User: The target is a cytidine deaminase from Bacteroidota: MDIRKHSFEYHSYPDSAALPTADLRLLEEAREVTAQAYAPYSNFYVGAAILLANGIVVRGTNQENASFPAGICAERVALSTAASLYPGVPILTIAVSYHNPKGSNDAPISPCGICRQTLSEYEGRQQQAIRIIMGGQTGKVFVIPTIRHLLPLGFTAEDMQ
The starting minibinder is: NREEDIRRAERALDAVMELETALAMIKWKAREMGDRELEREAERAQRAAKRMRERIEEFLRRQ

Computed backbone of the complex, before any changes:
């Protein structure tokens, strides 16, 4: 028996004002777009903003459905839209935020498992890490250099070979 | 002093992260132009920027 360890580093900022300018602007886009989310069942409004290498920002919002499996998260909306509109253009950074009218808005939000797997696919397709900015409307902000930190031993196209 | 050096390092970290973003955009534009030499120069600069960022992060980590 052999014990193995996986560890990683990330940046923690006390608030969004401490972010580099481009990261702050992208997080602000994600915060703003939460107002456009469709979340009547959870009342948890999620927004995502993607910066592409051509300088374009693509936004997405969670779109809930009465049949919960038919819903799609903000990150997947933004990623799919970016890939459809700008095929082949690398994704540099994604910011994710939320608005929770029934609770706190002051902590980072992590992508769900489906979104972690989706981000992993896009990193593989483009052969370039995607930086992830995670923050609420206020409070701490986490910046993760690659989704691989959030998906150790993850499933990739290499695993199908 | 130590507090001043920490603030200097934080400002340098901000600058190098903005540089990394700009270099990624330059690399993409070089590819669109079909300029392989410019693309390779952008890639070299990205590696140098990453090394600078890691050095600044190491300084901050020790504080």
């Amino acid at each position: 028996m052999d014990i193995r360890k996986h560890s990683f580093e990330y940046h923690s900022y006390p608030d969004s004002a401490a972010l580099p300018t481009a990261d702050l602007r992208l997080l602000e886009e994600a915060r703003e777009v939460t107002a456009q989310a469709y979340a009547p069942y959870s009342n948890f409004y999620v927004g995502a903003a993607i910066l592409l290498a051509n300088g374009i920002v693509v936004r997405g919002t969670n779109q809930e459905n009465a049949s919960f499996p038919a819903g799609i998260c903000a990150e997947r909306v933004a990623l799919s839209t970016a890939a459809s509109l700008y095929p082949g253009v690398p994704i540099l950074t994604i910011a994710v935020s939320y608005h929770n009218p029934k609770g706190s808005n002051d902590a980072p939000i992590s992508p769900c498992g489906i979104c972690r797997q989706t981000l992993s696919e896009y990193e593989g397709r483009q052969q370039q890490a995607i930086r992830i900015i995670m923050g609420g409307q206020t409070g701490k902000v986490f910046v993760i250099p690659t989704i691989r930190h959030l998906l150790p031993l993850g499933f990739t196209a290499e695993d199908m070979q | 002093n130590r507090e001043e050096d920490i603030r200097r390092a934080e400002r340098a970290l901000d600058a190098v992260m903005e540089l990394e973003t700009a270099l990624a955009m330059i690399k993409w534009k070089a590819r669109e132009m079909g300029d392989r030499e410019l693309e390779r120069e952008a890639e070299r600069a990205q590696r140098a920027a990453k090394r600078m960022r890691e050095r600044i992060e190491e300084f901050l980590r020790r504080q």
Where do they meet?

Reply: Every structure and binding outcome here comes from computation, not measurement. On binder helix 1, Leu13 rests against target His11, Asp14 and Met17 lie on target Pro20, and Glu18 hydrogen-bonds to the backbone of target Thr21. Binder Ala24 and Met25 meet target Leu92, with Met25 also reaching Leu51 and Ala53, while binder Trp28 covers target Ala53, Asn54, Gly88, Val89 and Pro90. On helix 2, Glu57 hydrogen-bonds to target His11, and Arg61 forms a salt bridge with target Glu9.

User: Estimate whether the binder swap T21D improves, impairs or maintains binding.

Reply: It likely impairs it. Binder Thr21 grazes target Leu51 and Leu92, and the aspartate variant has no reliable pose. A charge beside two leucines probably loses water without gaining a partner.

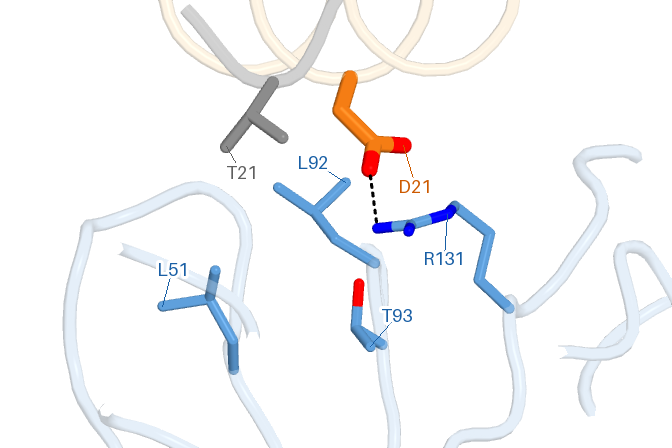
T21D, with the old side chain gray, the new one orange, and target Leu51, Leu92, Thr93 and Arg131 blue. Dashes in these pictures mark polar contacts in a single prediction; the description keeps to bonds found in a majority of the models.

User: Does predicted binding get worse or better with the M17K and E57R variant?

Reply: Worse, most likely. Binder Met17 lies on target Pro20 and binder Glu57 bonds to target His11, but the variant cannot be placed confidently. Positive charge may suit neither spot, though either swap could be responsible.

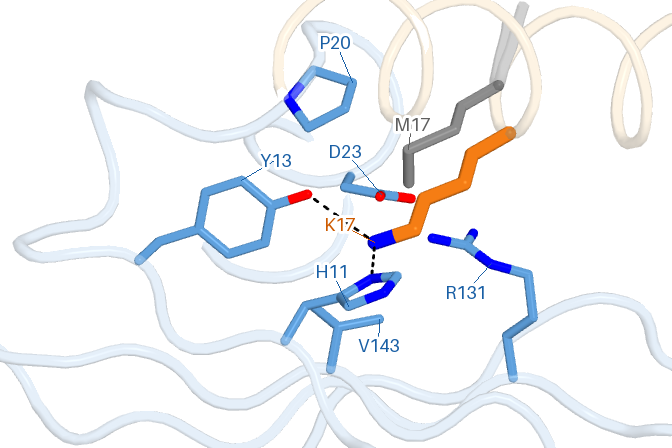
M17K among target His11, Tyr13, Pro20 and Asp23.

User: Relative to the running best, would I6F with W28Y be expected to raise or lower binding?

Reply: Lower it, most likely. Binder Ile6 makes no lasting target contact, whereas Trp28 spans two target loops. The variant's pose is uncertain. Tyrosine may cover those loops less well, but its effect is not isolated.

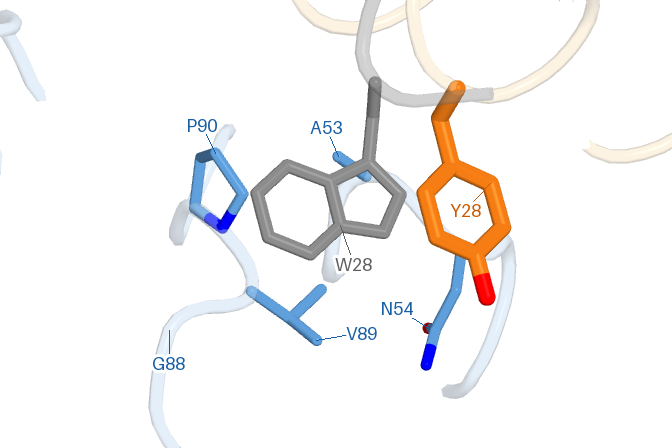
W28Y beside target Ala53, Asn54, Gly88, Val89 and Pro90.

User: Should I expect E18Q with T21D to leave binding intact, or change it?

Reply: Expect a change for the worse. Binder Glu18 bonds to the target backbone and binder Thr21 sits by the target leucines; with both replaced, no dependable pose emerges. T21D is already unfavorable alone, so this says little about glutamine.

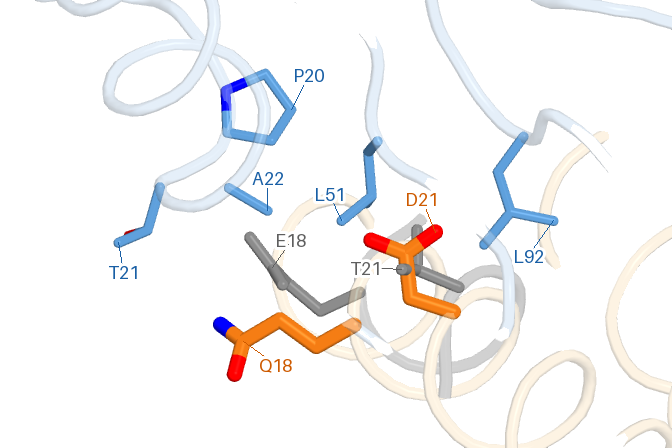
E18Q and T21D near target Pro20, Thr21, Ala22, Leu51 and Leu92.

User: Should A24I go into the affinity-maturation round?

Reply: No; it is predicted to undermine binding. Binder Ala24 sits against target Leu92, and the isoleucine variant finds no clear placement. The gap may be too tight for a branched side chain.

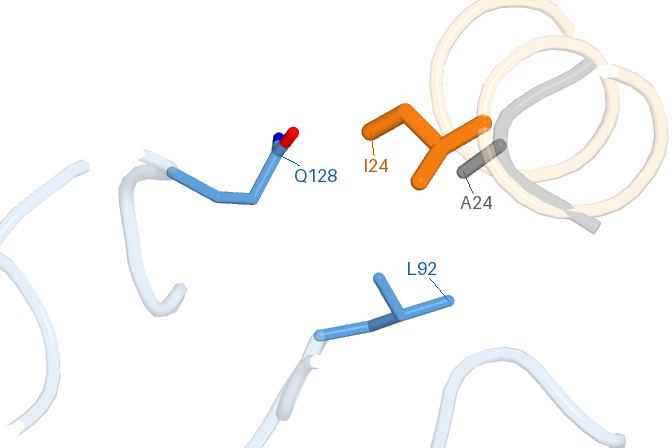
A24I beside target Leu92 and Gln128.

User: True or false: D14T with W28F strengthens predicted binding.

Reply: False; predicted binding gets weaker. Binder Asp14 touches target Pro20 and Trp28 covers the target loops, but the variant's contacts are uncertain. Phenylalanine offers less surface than tryptophan, which may matter, though threonine could also contribute.

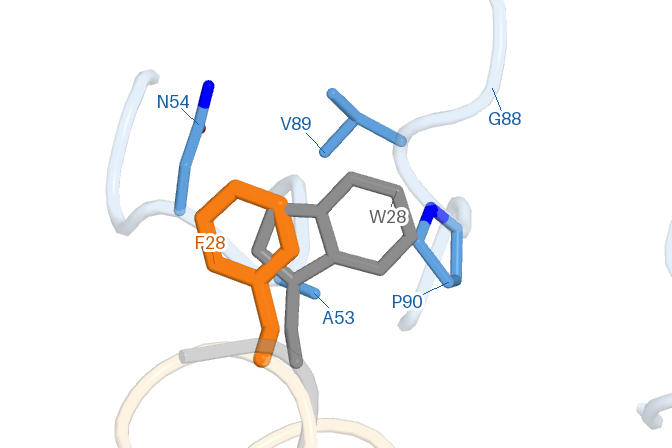
W28F with target Ala53, Asn54, Gly88, Val89 and Pro90.

User: Estimate whether D14Y with W28L improves, impairs or maintains binding.

Reply: It likely impairs it, so the start remains the running best. The variant adds bulk beside target Pro20, removes the aromatic ring from the target loops, and has no trustworthy pose. The two effects cannot be separated.

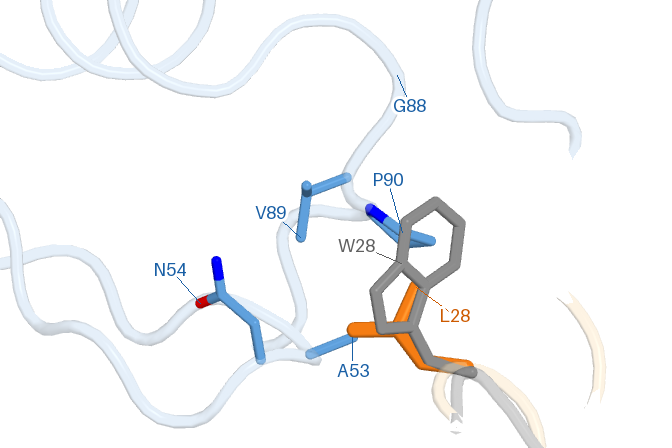
W28L laid onto the earlier design's pose, with target Ala53, Asn54, Gly88, Val89 and Pro90.

User: Does predicted binding get worse or better with D14Q and K27Q?

Reply: Better, most likely, and both swaps enter the running best. Binder Gln14 keeps the contact with target Pro20 and adds a hydrogen bond to the backbone of target Leu19. Binder Lys27 only brushes target Gln128, and Gln27 has no consistent partner. The new bond is a plausible cause, but neither swap is tested alone.

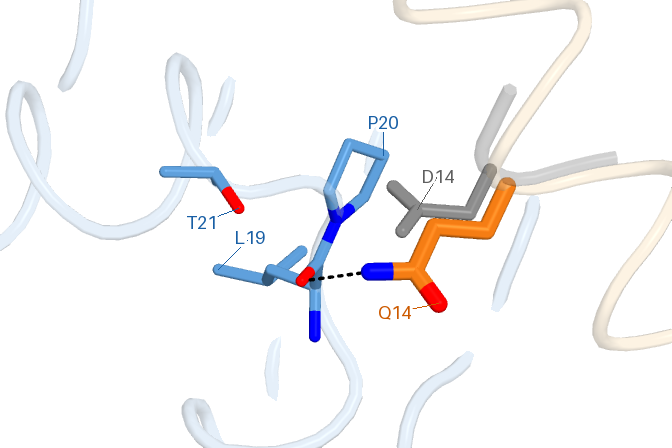
D14Q beside target Leu19, Pro20 and Thr21.

User: Relative to that running best, would E18M be expected to raise or lower binding?

Reply: Lower it sharply, most likely. Binder Glu18 lies against target Pro20 and Thr21 and bonds to the latter's backbone. The methionine variant has no reliable pose, probably because sulfur is a poor substitute for a carboxylate as a hydrogen-bond acceptor.

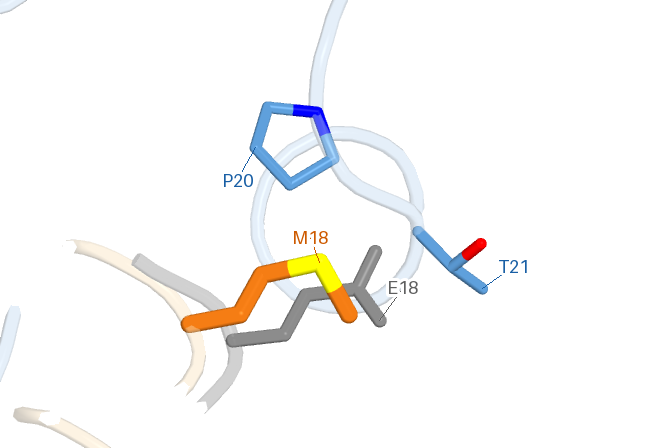
E18M beside target Pro20 and Thr21.

User: Should I expect Q14F with W28M to leave binding intact, or change it?

Reply: Expect a large change for the worse. Phenylalanine cannot make binder Gln14's bond to target Leu19, and methionine lacks the broad face that Trp28 lays on the target loops. Either could explain why the variant cannot be placed with confidence.

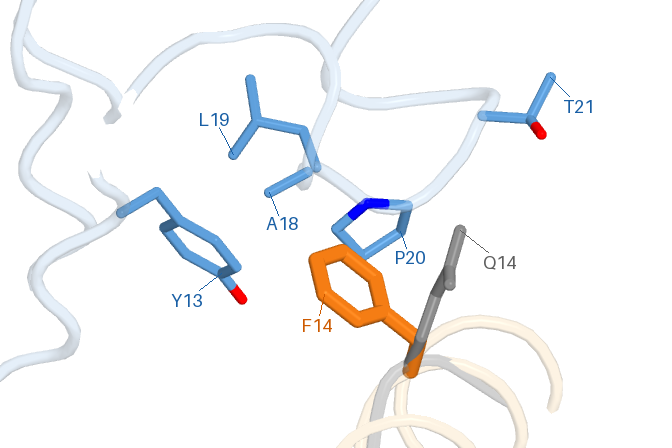
Q14F laid onto the earlier design's pose, with target Tyr13, Ala18, Leu19, Pro20 and Thr21.

User: Should Q14A go into the affinity-maturation round?

Reply: Yes; it is predicted to boost binding, and it joins the running best. Binder Ala14 still touches target Pro20, while the bond to target Leu19 disappears and so looks dispensable. Binder Met25 also gains contact with target Gly55. Alanine favors helices and may let this one settle more snugly.

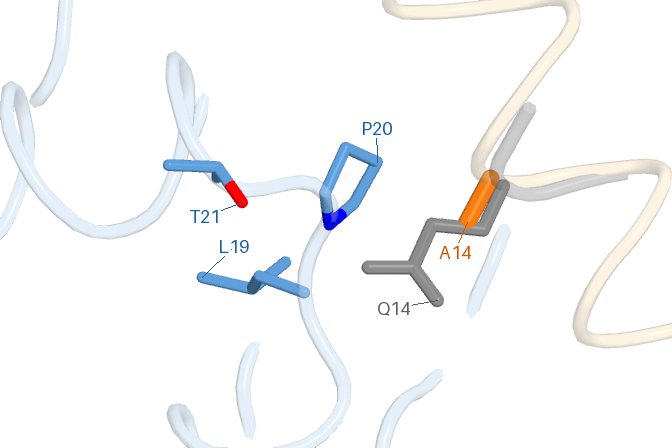
Q14A beside target Leu19, Pro20 and Thr21.

User: True or false: A24I strengthens predicted binding in this background.

Reply: False; predicted binding gets much weaker. Binder Ile24 touches target Leu92 as alanine does, but binder Met25 loses target Gly55. The extra bulk may prop the helix away from the surface.

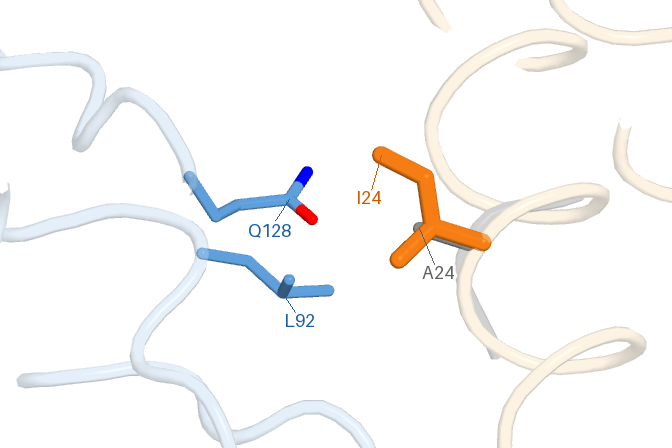
A24I with target Leu92 and Gln128.

User: Estimate whether A14D with E18M improves, impairs or maintains binding.

Reply: It likely impairs it greatly. In the running best, Ala14 touches target Pro20 and Glu18 bonds to the backbone of both target Thr21 and Ala22. The variant has no convincing pose. Given its earlier result, E18M may suffice to explain this; the share of A14D is unknown.

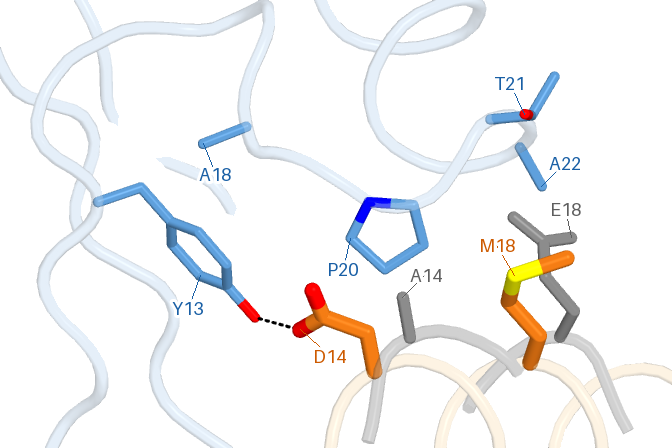
E18M and A14D near target Tyr13, Ala18, Pro20, Thr21 and Ala22.

User: Does predicted binding get worse or better with E18D?

Reply: Much better, most likely, and the swap is carried forward. Like glutamate, binder Asp18 touches target Pro20 and Thr21 and bonds to the backbone of target Thr21 and Ala22. Binder Trp28 even loses target Gly88, so the contacts do not explain the gain. Target Thr21 and Ala22 begin a helix, where exposed backbone NH groups welcome a carboxylate, and the shorter acid may reach them with less flexibility to give up.

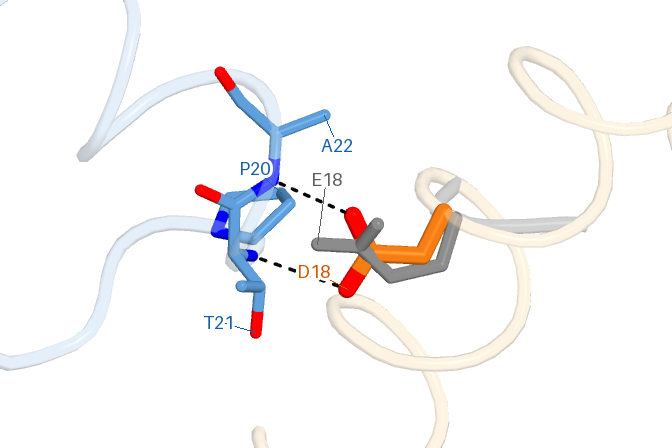
E18D beside target Pro20, Thr21 and Ala22.

User: Relative to the running best, would E57Q be expected to raise or lower binding?

Reply: Lower it, most likely. Binder Gln57 keeps the hydrogen bond to target His11, and binder Arg61 gains packing against target Glu9. However, binder Leu13 loses target His11 and binder Met25 loses target Ala53. Removing the charge may shift how the binder sits.

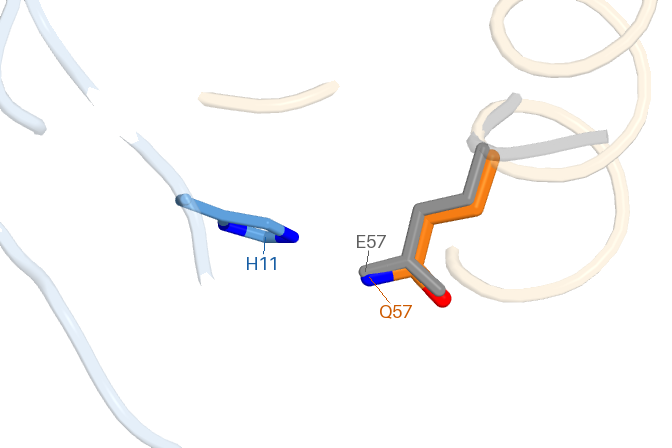
E57Q beside target His11.

User: Should I expect D18V to leave binding intact, or change it?

Reply: Expect it to become far worse. Valine's side chain cannot make binder Asp18's bonds to target Thr21 and Ala22, and the variant's placement is unresolved. As with methionine, a nonpolar group seems ill suited to this helix end.

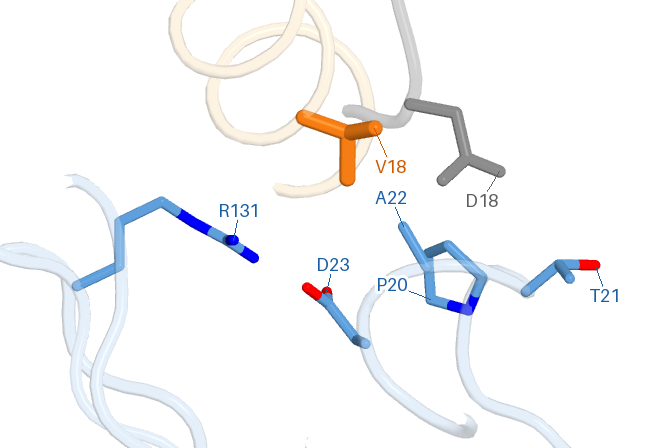
D18V near target Pro20, Thr21, Ala22, Asp23 and Arg131.

User: Which design comes out best, and what does this target want?

Reply: The best carries D14A, E18D and K27Q, and has a confidently modelled interface with far better predicted binding than the start: NREEDIRRAERALAAVMDLETALAMIQWKAREMGDRELEREAERAQRAAKRMRERIEEFLRRQ

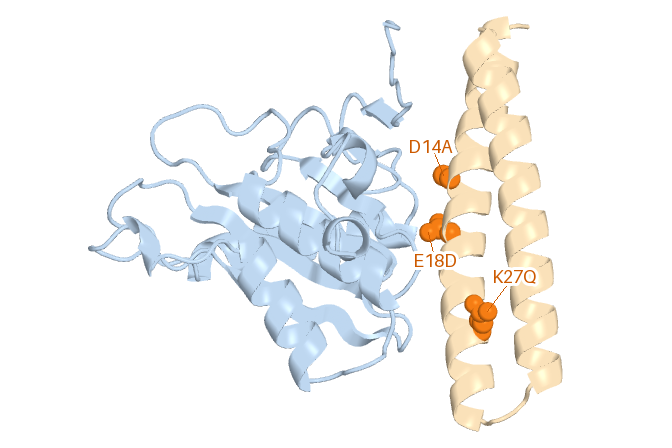
The final complex, with the target pale blue, the binder pale orange, and side chains that differ from the start as orange spheres.

The predictions favor a short acid at binder position 18, facing the backbone of target Thr21 and Ala22, with alanine at 14 and methionine at 17 against target Pro20. Along the same helix, they favor a small Ala24 against target Leu92, Met25 on the neighboring nonpolar patch, and Trp28 across the target loops, although Met25 is never varied and Met17 and Trp28 change only in paired swaps. On binder helix 2, they favor Glu57 over glutamine at target His11, while Arg61 retains its salt bridge to target Glu9. Binder Gln27 has no demonstrated benefit of its own. On the binder, they argue against a nonpolar residue at 18, aspartate at 21 and branched bulk at 24.